# Mutating a minibinder against a Streptomyces nucleic acid-binding protein

This site asks a binder to cover exposed hydrophobic side chains while accommodating the arginines and glutamates scattered among them. It lies on a mostly helical face of a nucleic acid-binding protein from Streptomyces, and the binder is a 73-residue miniprotein. All structures and outcomes here come from computation, not measurement.

Target sequence: MPTTYDFPSDLLAGQEELHQVRAELSALLKRLPWSVEPLDGFSDTGGWRKVERPASPGWTPDEQAEVEKLRQREHELAVFVSGHRFWTEVAATERVEGRMRLKHAHDTTPADDRADNG

Starting binder: GEEYYLEFDGEDYPYLAKKGKDLSDEELYKIAKKAMAKKVLKKEPDYKKYFDKIFDSLWNINKKDVRDYKKQQ

Here is the predicted structure of the unmutated complex.
């Protein structure tokens, strides 16, 4: 039987925010050029090596700062979630399943959850 | 689902515990760091700047779980 995990509310909130930060990073990175530094385009004219890369204008200082802020938050949340003392209360044999359960907790909200102010 | 590049997933712990059965902490660190780098550095051009610091923070935490998991087989 799988262990039922009573995740503390701060751990659940941290995992949820980590998920949101990752989603924001993904969306932002898709809008940004493929390289942080400006780089000329590269298209080997097809001799022995078939590589093509578009030119990249690089990232502006504001774009770099936005990503840095999200990366700093991502780091803080990852450390908080992974290092939460709740895990010291979980048997070693069950920690990996518990960590995976936490990651999945926000994907499917059970119908028996109580809705706050709902 | 969504993958969290900064965290070991459920398959990493059994893999690292099995690999680390007879390995020193230093050897296991190298294997874990290489595995994580493969997940994150391909897709995100900025991440190289942050990776060493972030990985070391997480490794200091996750090393305990890998060692604890290792004792079970």
């Amino acid at each position: 039987m799988p262990t039922t995990y009573d995740f503390p509310s701060d751990l659940l909130a941290g995992q949820e925010e980590l998920h949101q930060v990752r989603a924001e990073l993904s969306a932002l990175l898709k809008r940004l050029p493929w390289s942080v530094e400006p780089l000329d385009g590269f298209s080997d004219t097809g001799g022995w090596r078939k590589v093509e890369r578009p030119a990249s204008p690089g990232w502006t200082p504001d774009e770099q700062a936005e990503v840095e802020k999200l990366r700093q938050r991502e780091h803080e949340l990852a450390v908080f979630v992974s290092g939460h003392r709740f895990w010291t209360e979980v048997a070693a044999t069950e920690r990996v399943e518990g960590r995976m359960r936490l990651k999945h907790a926000h994907d499917t909200t059970p119908a028996d959850d109580r809705a706050d102010n709902g | 689902g969504e993958e969290y590049y900064l965290e070991f997933d459920g398959e990493d712990y059994p893999y690292l515990a099995k690999k680390g059965k007879d390995l020193s902490d230093e050897e296991l660190y190298k294997i874990a760091k290489k595995a994580m780098a493969k997940k994150v550095l391909k897709k995100e051009p900025d991440y190289k700047k942050y990776f060493d610091k972030i990985f070391d923070s997480l490794w200091n935490i996750n090393k305990k779980d890998v060692r604890d998991y290792k004792k079970q087989q």

The binder lays its third helix along the site, with Leu58 and Ile61 near the middle and the acidic Asp46 and Asp65 toward either end. Each variant is built on, and compared with, the best design so far.

1. Were the binder to take on G10E, D46E and I54Y, the predicted result would be a loss of binding. Its Glu46 keeps the salt bridge to target Arg71 but trades target Val67 for Leu29. The binder shifts, and its Tyr13 leaves target Val96. No single mutation can be blamed.

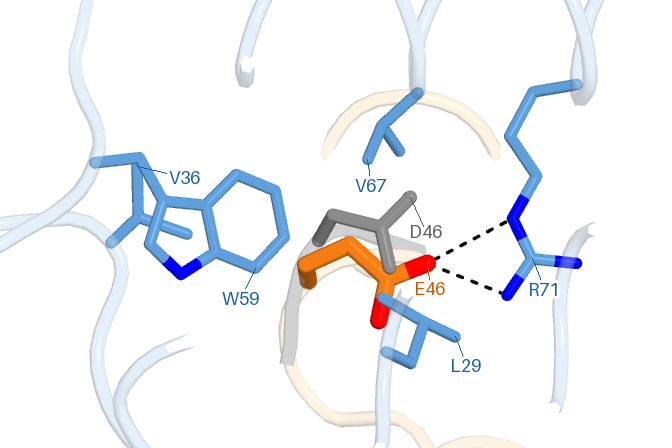
D46E, with the old side chain gray, the new one orange, and target residues including Leu29, Trp59 and Arg71 blue. Here and below, any dashes link polar atoms that lie close in one sampled model; the text counts only contacts that most of the models share.

2. The E44N, D46E variant is predicted to reduce affinity sharply. The binder's loop residue Glu44 originally pairs with target Arg22 and Arg71, salt bridges a neutral asparagine cannot make. That may matter, but the variant cannot be placed reliably.

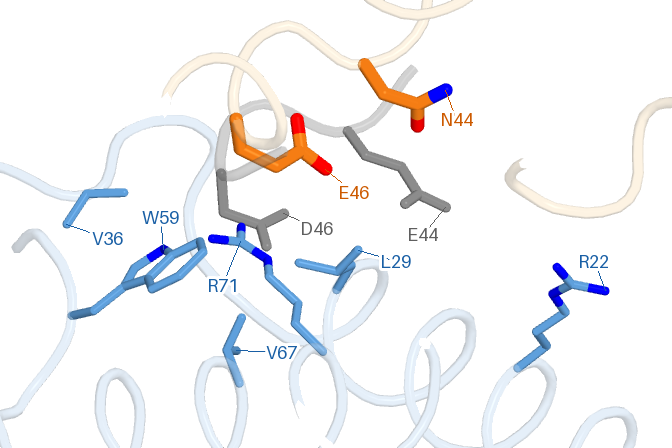
E44N and D46E near target Arg22, Trp59 and Arg71.

3. In modelled binding, F8L, E44D and L58D leave the binder far inferior to the starting design. No dependable complex emerges. Binder Leu58 normally rests on target Ala78 and Val79, where burying a carboxylate would plausibly be costly.

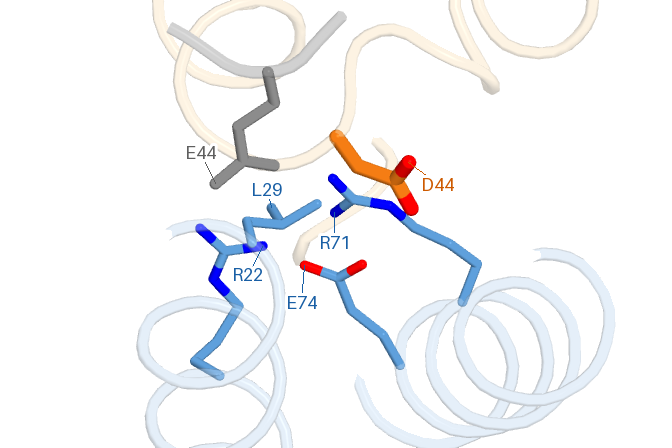
E44D laid onto the earlier design's pose, near target Arg22, Leu29 and Arg71.

4. With L6E, K53V and L58M, the expected result is a large loss of binding. The original side chains cover target Glu74, His75, Ala78 and Val79. Binder Glu6 might repel target Glu74, though the new geometry is too uncertain to tell.

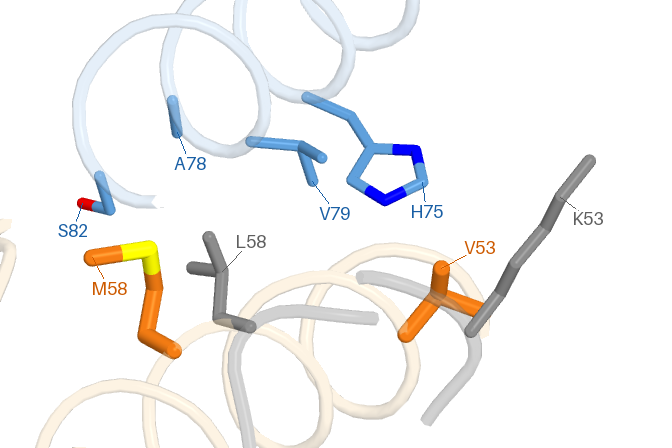
L58M and K53V beside target His75, Ala78 and Val79.

5. The E2D, Y4L variant lowers computed affinity. In the binder's opening loop, Tyr4 leans on target Arg22, whereas Leu4 finds no lasting partner. The binder also moves, separating its Asp46 from target Trp59 and Arg71, which probably contributes.

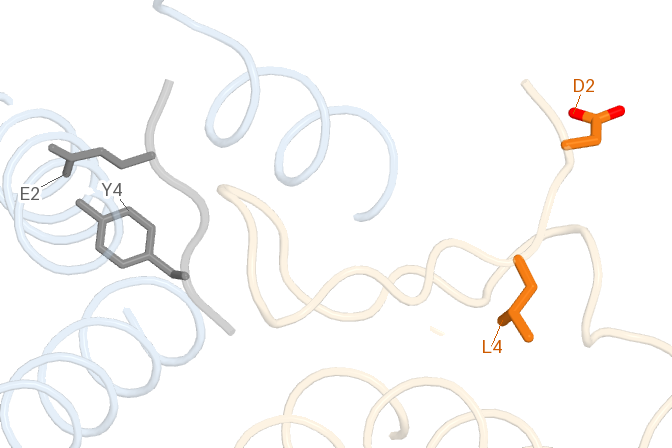
Y4L and E2D, with the old binder laid onto the new pose and no target residue close enough to draw.

6. L6Y and D65Y together are predicted to make the binder much weaker than the starting design. Its placement becomes uncertain. Binder Asp65 bridges target Arg95 and Arg99, so losing its charge is a likely cause, although extra bulk at position 6, beside target Glu74 and Ala78, could also hurt.

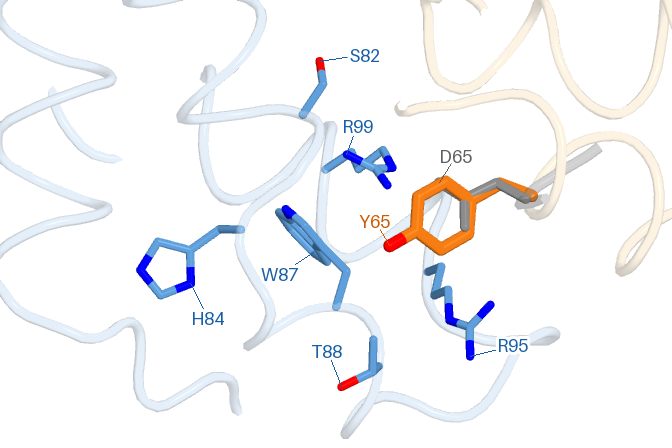
D65Y laid onto the earlier design's pose, near target Arg95 and Arg99.

7. Giving the binder E3N, Y4D and I54Y improves predicted binding, and this becomes the best design so far. Tyr54, in the third helix, meets target His75 as isoleucine did, perhaps offering the imidazole a broader face. Binder position 4 releases target Arg22, which now pairs with binder Glu7. Binder Tyr47 gains hydrogen bonds to target Arg71 and Glu74, while binder Lys53 and Ser57 leave His75. The credit cannot be divided among the mutations.

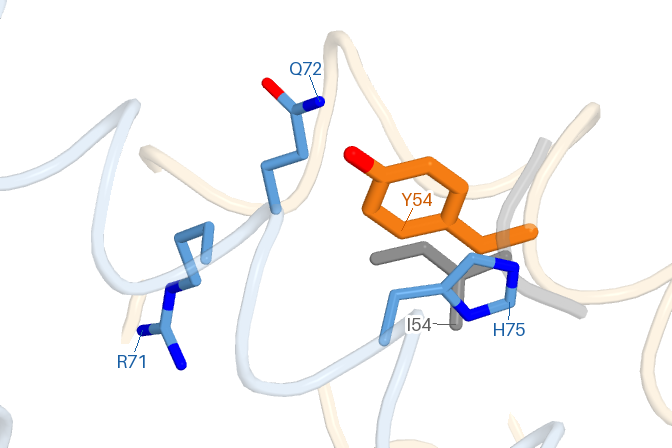
I54Y beside target Arg71, Gln72 and His75.

8. The P14A, E44Y variant enhances modelled affinity, and both mutations are carried forward. Binder Tyr44 gives up a salt bridge to target Arg71 and instead lies against that arginine and target Leu29. Covering this partly nonpolar patch may repay the lost charge, though binder Ala14, off the interface, could help by steadying the first helix.

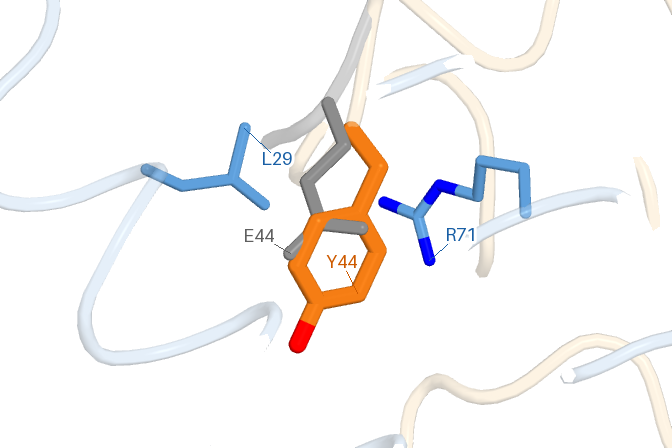
E44Y with target Leu29 and Arg71.

9. For predicted binding, Y5M and K39R put the binder on par with the best design so far, and neither is kept. Binder Met5 touches target Arg22 as the tyrosine did, while position 39, in the second helix, has no persistent contact either way.

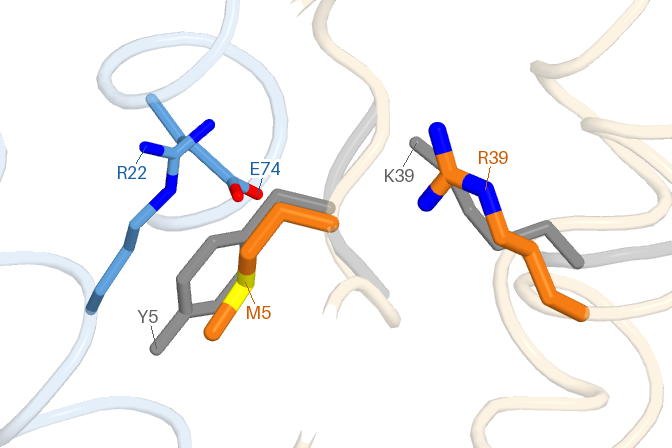
Y5M and K39R, with target Arg22 and Glu74.

10. Were the binder to acquire Y54N and L58Y, binding would be expected to fall. Its Asn54 still reaches target His75, but its Tyr58 abandons the leucine's seat on target His75, Ala78 and Val79 and only grazes Ser82. The ring may be too large for that spot.

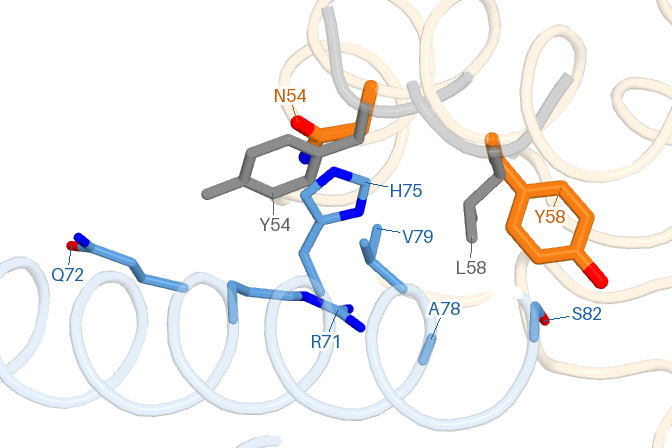
L58Y and Y54N near target His75, Ala78, Val79 and Ser82.

11. The Y54I, S57N variant reduces predicted affinity. Binder Ile54 stays against target His75, but Leu58 loses that contact, and Asn57 merely brushes target Val79. This fits a preference for tyrosine at position 54 in this background without isolating it.

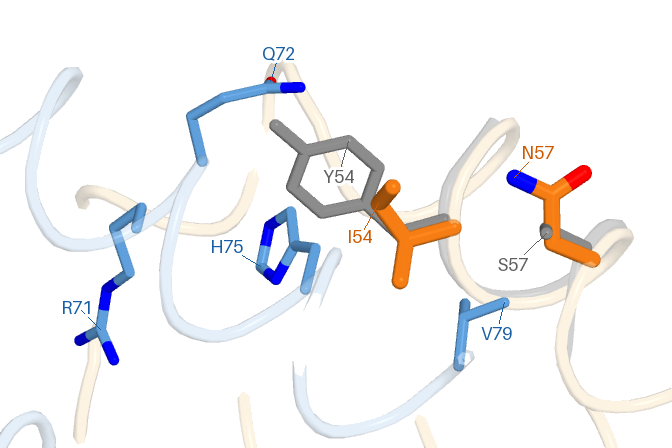
Y54I and S57N near target His75 and Val79.

12. G10E and D46E leave computed binding level with the best design so far, and are not retained. Binder Glu10 settles against target Met100, while Glu46 keeps target Trp59 and Arg71 and adds Val67. All the mutations of variant 1 are now present without its penalty, so the surrounding sequence appears to matter.

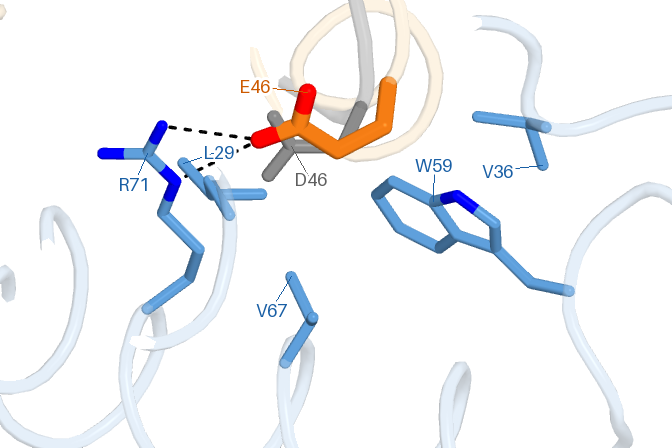
D46E among target Trp59, Val67 and Arg71.

13. Introducing E7H and L58S brings a large predicted loss of binding. No trustworthy arrangement is found. The binder gives up both the carboxylate that pairs with target Arg22 and Lys103 and the leucine covering target Ala78 and Val79, and either could be responsible.

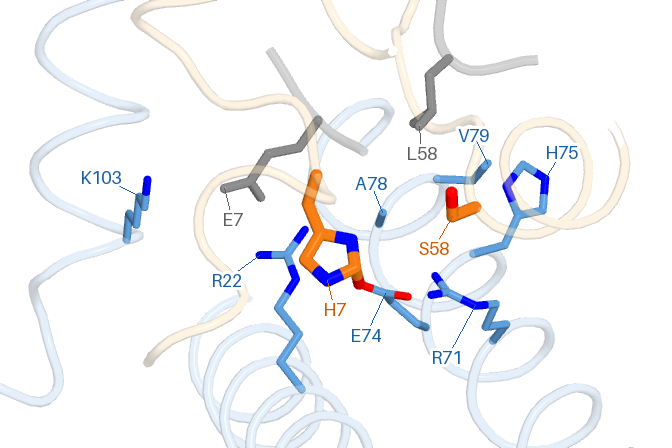
E7H and L58S, with target Arg22, Ala78, Val79 and Lys103.

14. The F8L, D46E, S57E variant is expected to weaken affinity. Binder Glu57 gains a hydrogen bond to target His75, but Glu46 leaves target Trp59 and Arg71 and sits near the like-charged Glu37. Since variant 12 tolerates D46E, the longer side chain alone seems an insufficient explanation.

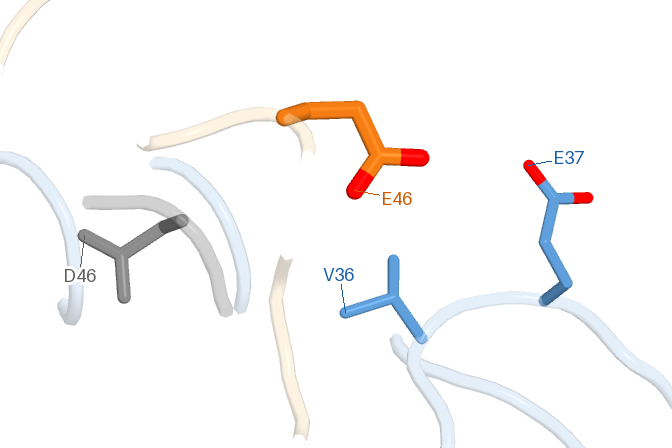
D46E near target Val36 and Glu37, with the old binder laid onto the new pose.

15. In modelled binding, Y5M, N62T and D68I make the binder inferior to the best design so far. Its Met5 hydrogen-bonds to target Arg22 through the backbone, Ile68 contacts target Ala92 and Thr93, and Thr62 remains peripheral. Hydrogen bonds from binder Tyr47 to target Glu74 and from binder Gln72 to target Ala92 disappear, possibly outweighing those gains.

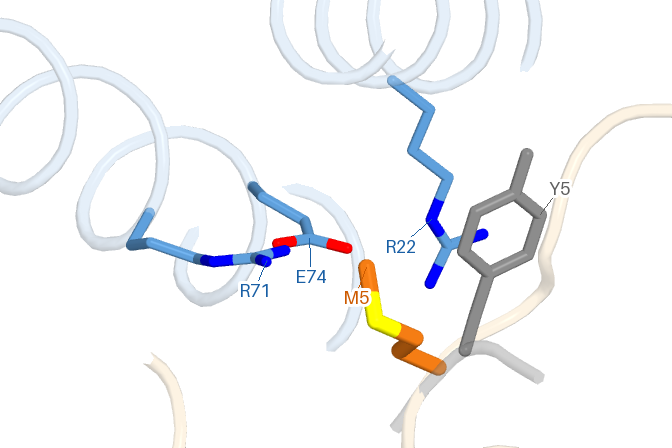
Y5M near target Arg22, Arg71 and Glu74.

16. Were the binder to carry N3E and Q72E, predicted binding would decline. Its position 3 stays off the interface. At the end of its third helix, Gln72 hydrogen-bonds to the backbone of target Ala92 and touches Thr93. Glutamate holds neither contact, presumably because it lacks the amide's hydrogen-bond donor.

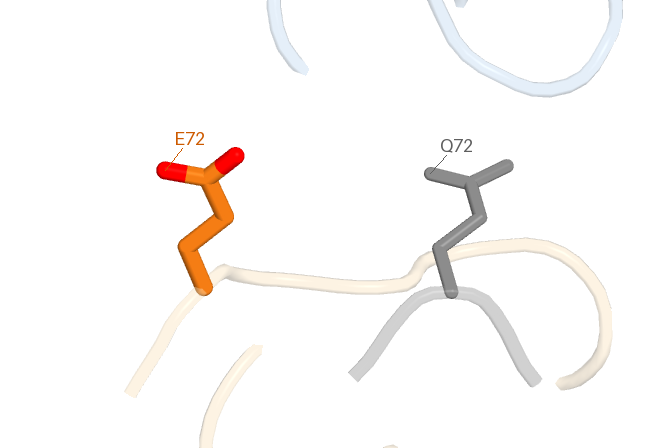
Q72E, with the old binder laid onto the new pose and no target residue near enough to show.

17. The L58P, D65E variant greatly reduces computed affinity. The complex is too uncertain to read. Proline probably disrupts the binder's third helix where it crosses target Ala78 and Val79, so little can be concluded about how glutamate suits target Arg95 and Arg99.

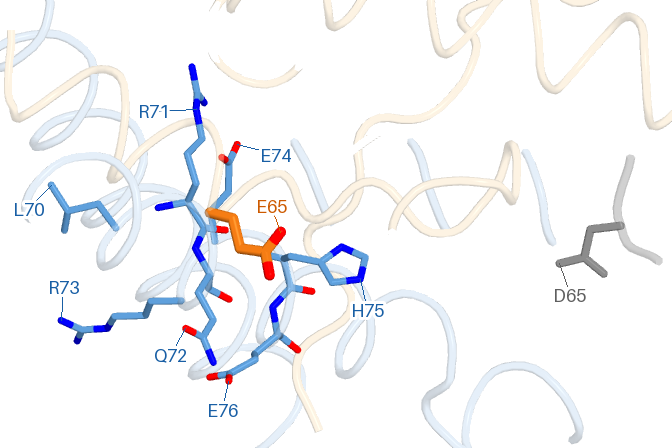
D65E laid onto the earlier design's pose, with target Leu70 through Glu76.

18. Y44W, I61S and Q72Y are predicted to bind less well than the best design so far. Binder Trp44 preserves the contacts with target Leu29 and Arg71. However, Ser61 keeps target Ser82 while losing Val79, and Tyr72 lets go of target Ala92 and Thr93, making these two the likelier causes.

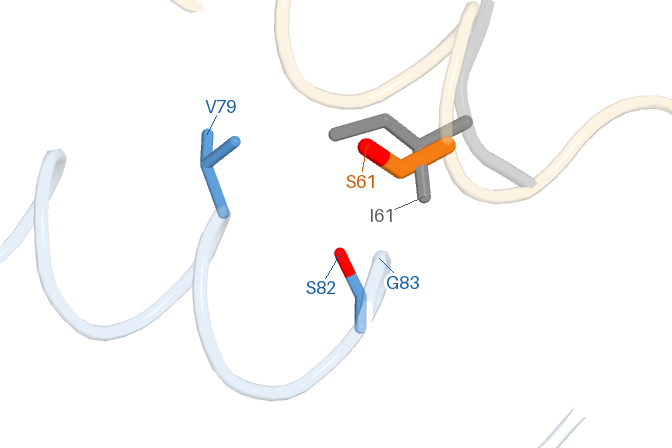
I61S beside target Val79, Ser82 and Gly83.

The best design overall is variant 8, which carries E3N, Y4D, P14A, E44Y and I54Y. It is predicted to bind far better than the start, with a confidently modelled interface.

Final binder: GENDYLEFDGEDYAYLAKKGKDLSDEELYKIAKKAMAKKVLKKYPDYKKYFDKYFDSLWNINKKDVRDYKKQQ

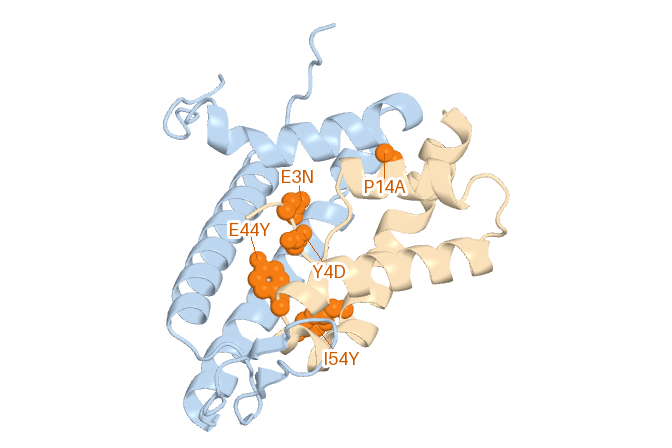
The final complex, with the target pale blue, the binder pale orange and side chains that differ from the start as orange spheres.

For this target, the predictions favor a helix with an aliphatic center: binder Leu58 over target His75, Ala78 and Val79, and Ile61 over target Val79 and Ser82. Tyrosines flank that center, with binder Tyr54 on target His75 and binder Tyr44, Tyr47 and Tyr50 around target Arg71. Acids meet the target's basic residues, binder Glu7 pairing with Arg22 and Lys103, Asp46 with Arg71, and Asp65 with Arg95 and Arg99. An amide at binder position 72 reaches the target backbone.

Above all, the predictions argue against replacing binder Leu58: every variant that does so fares worse, although each carries other mutations too. With the same caveat, they discourage neutralizing the binder's Glu7 or Asp65, shrinking its Ile61, or giving up its Gln72.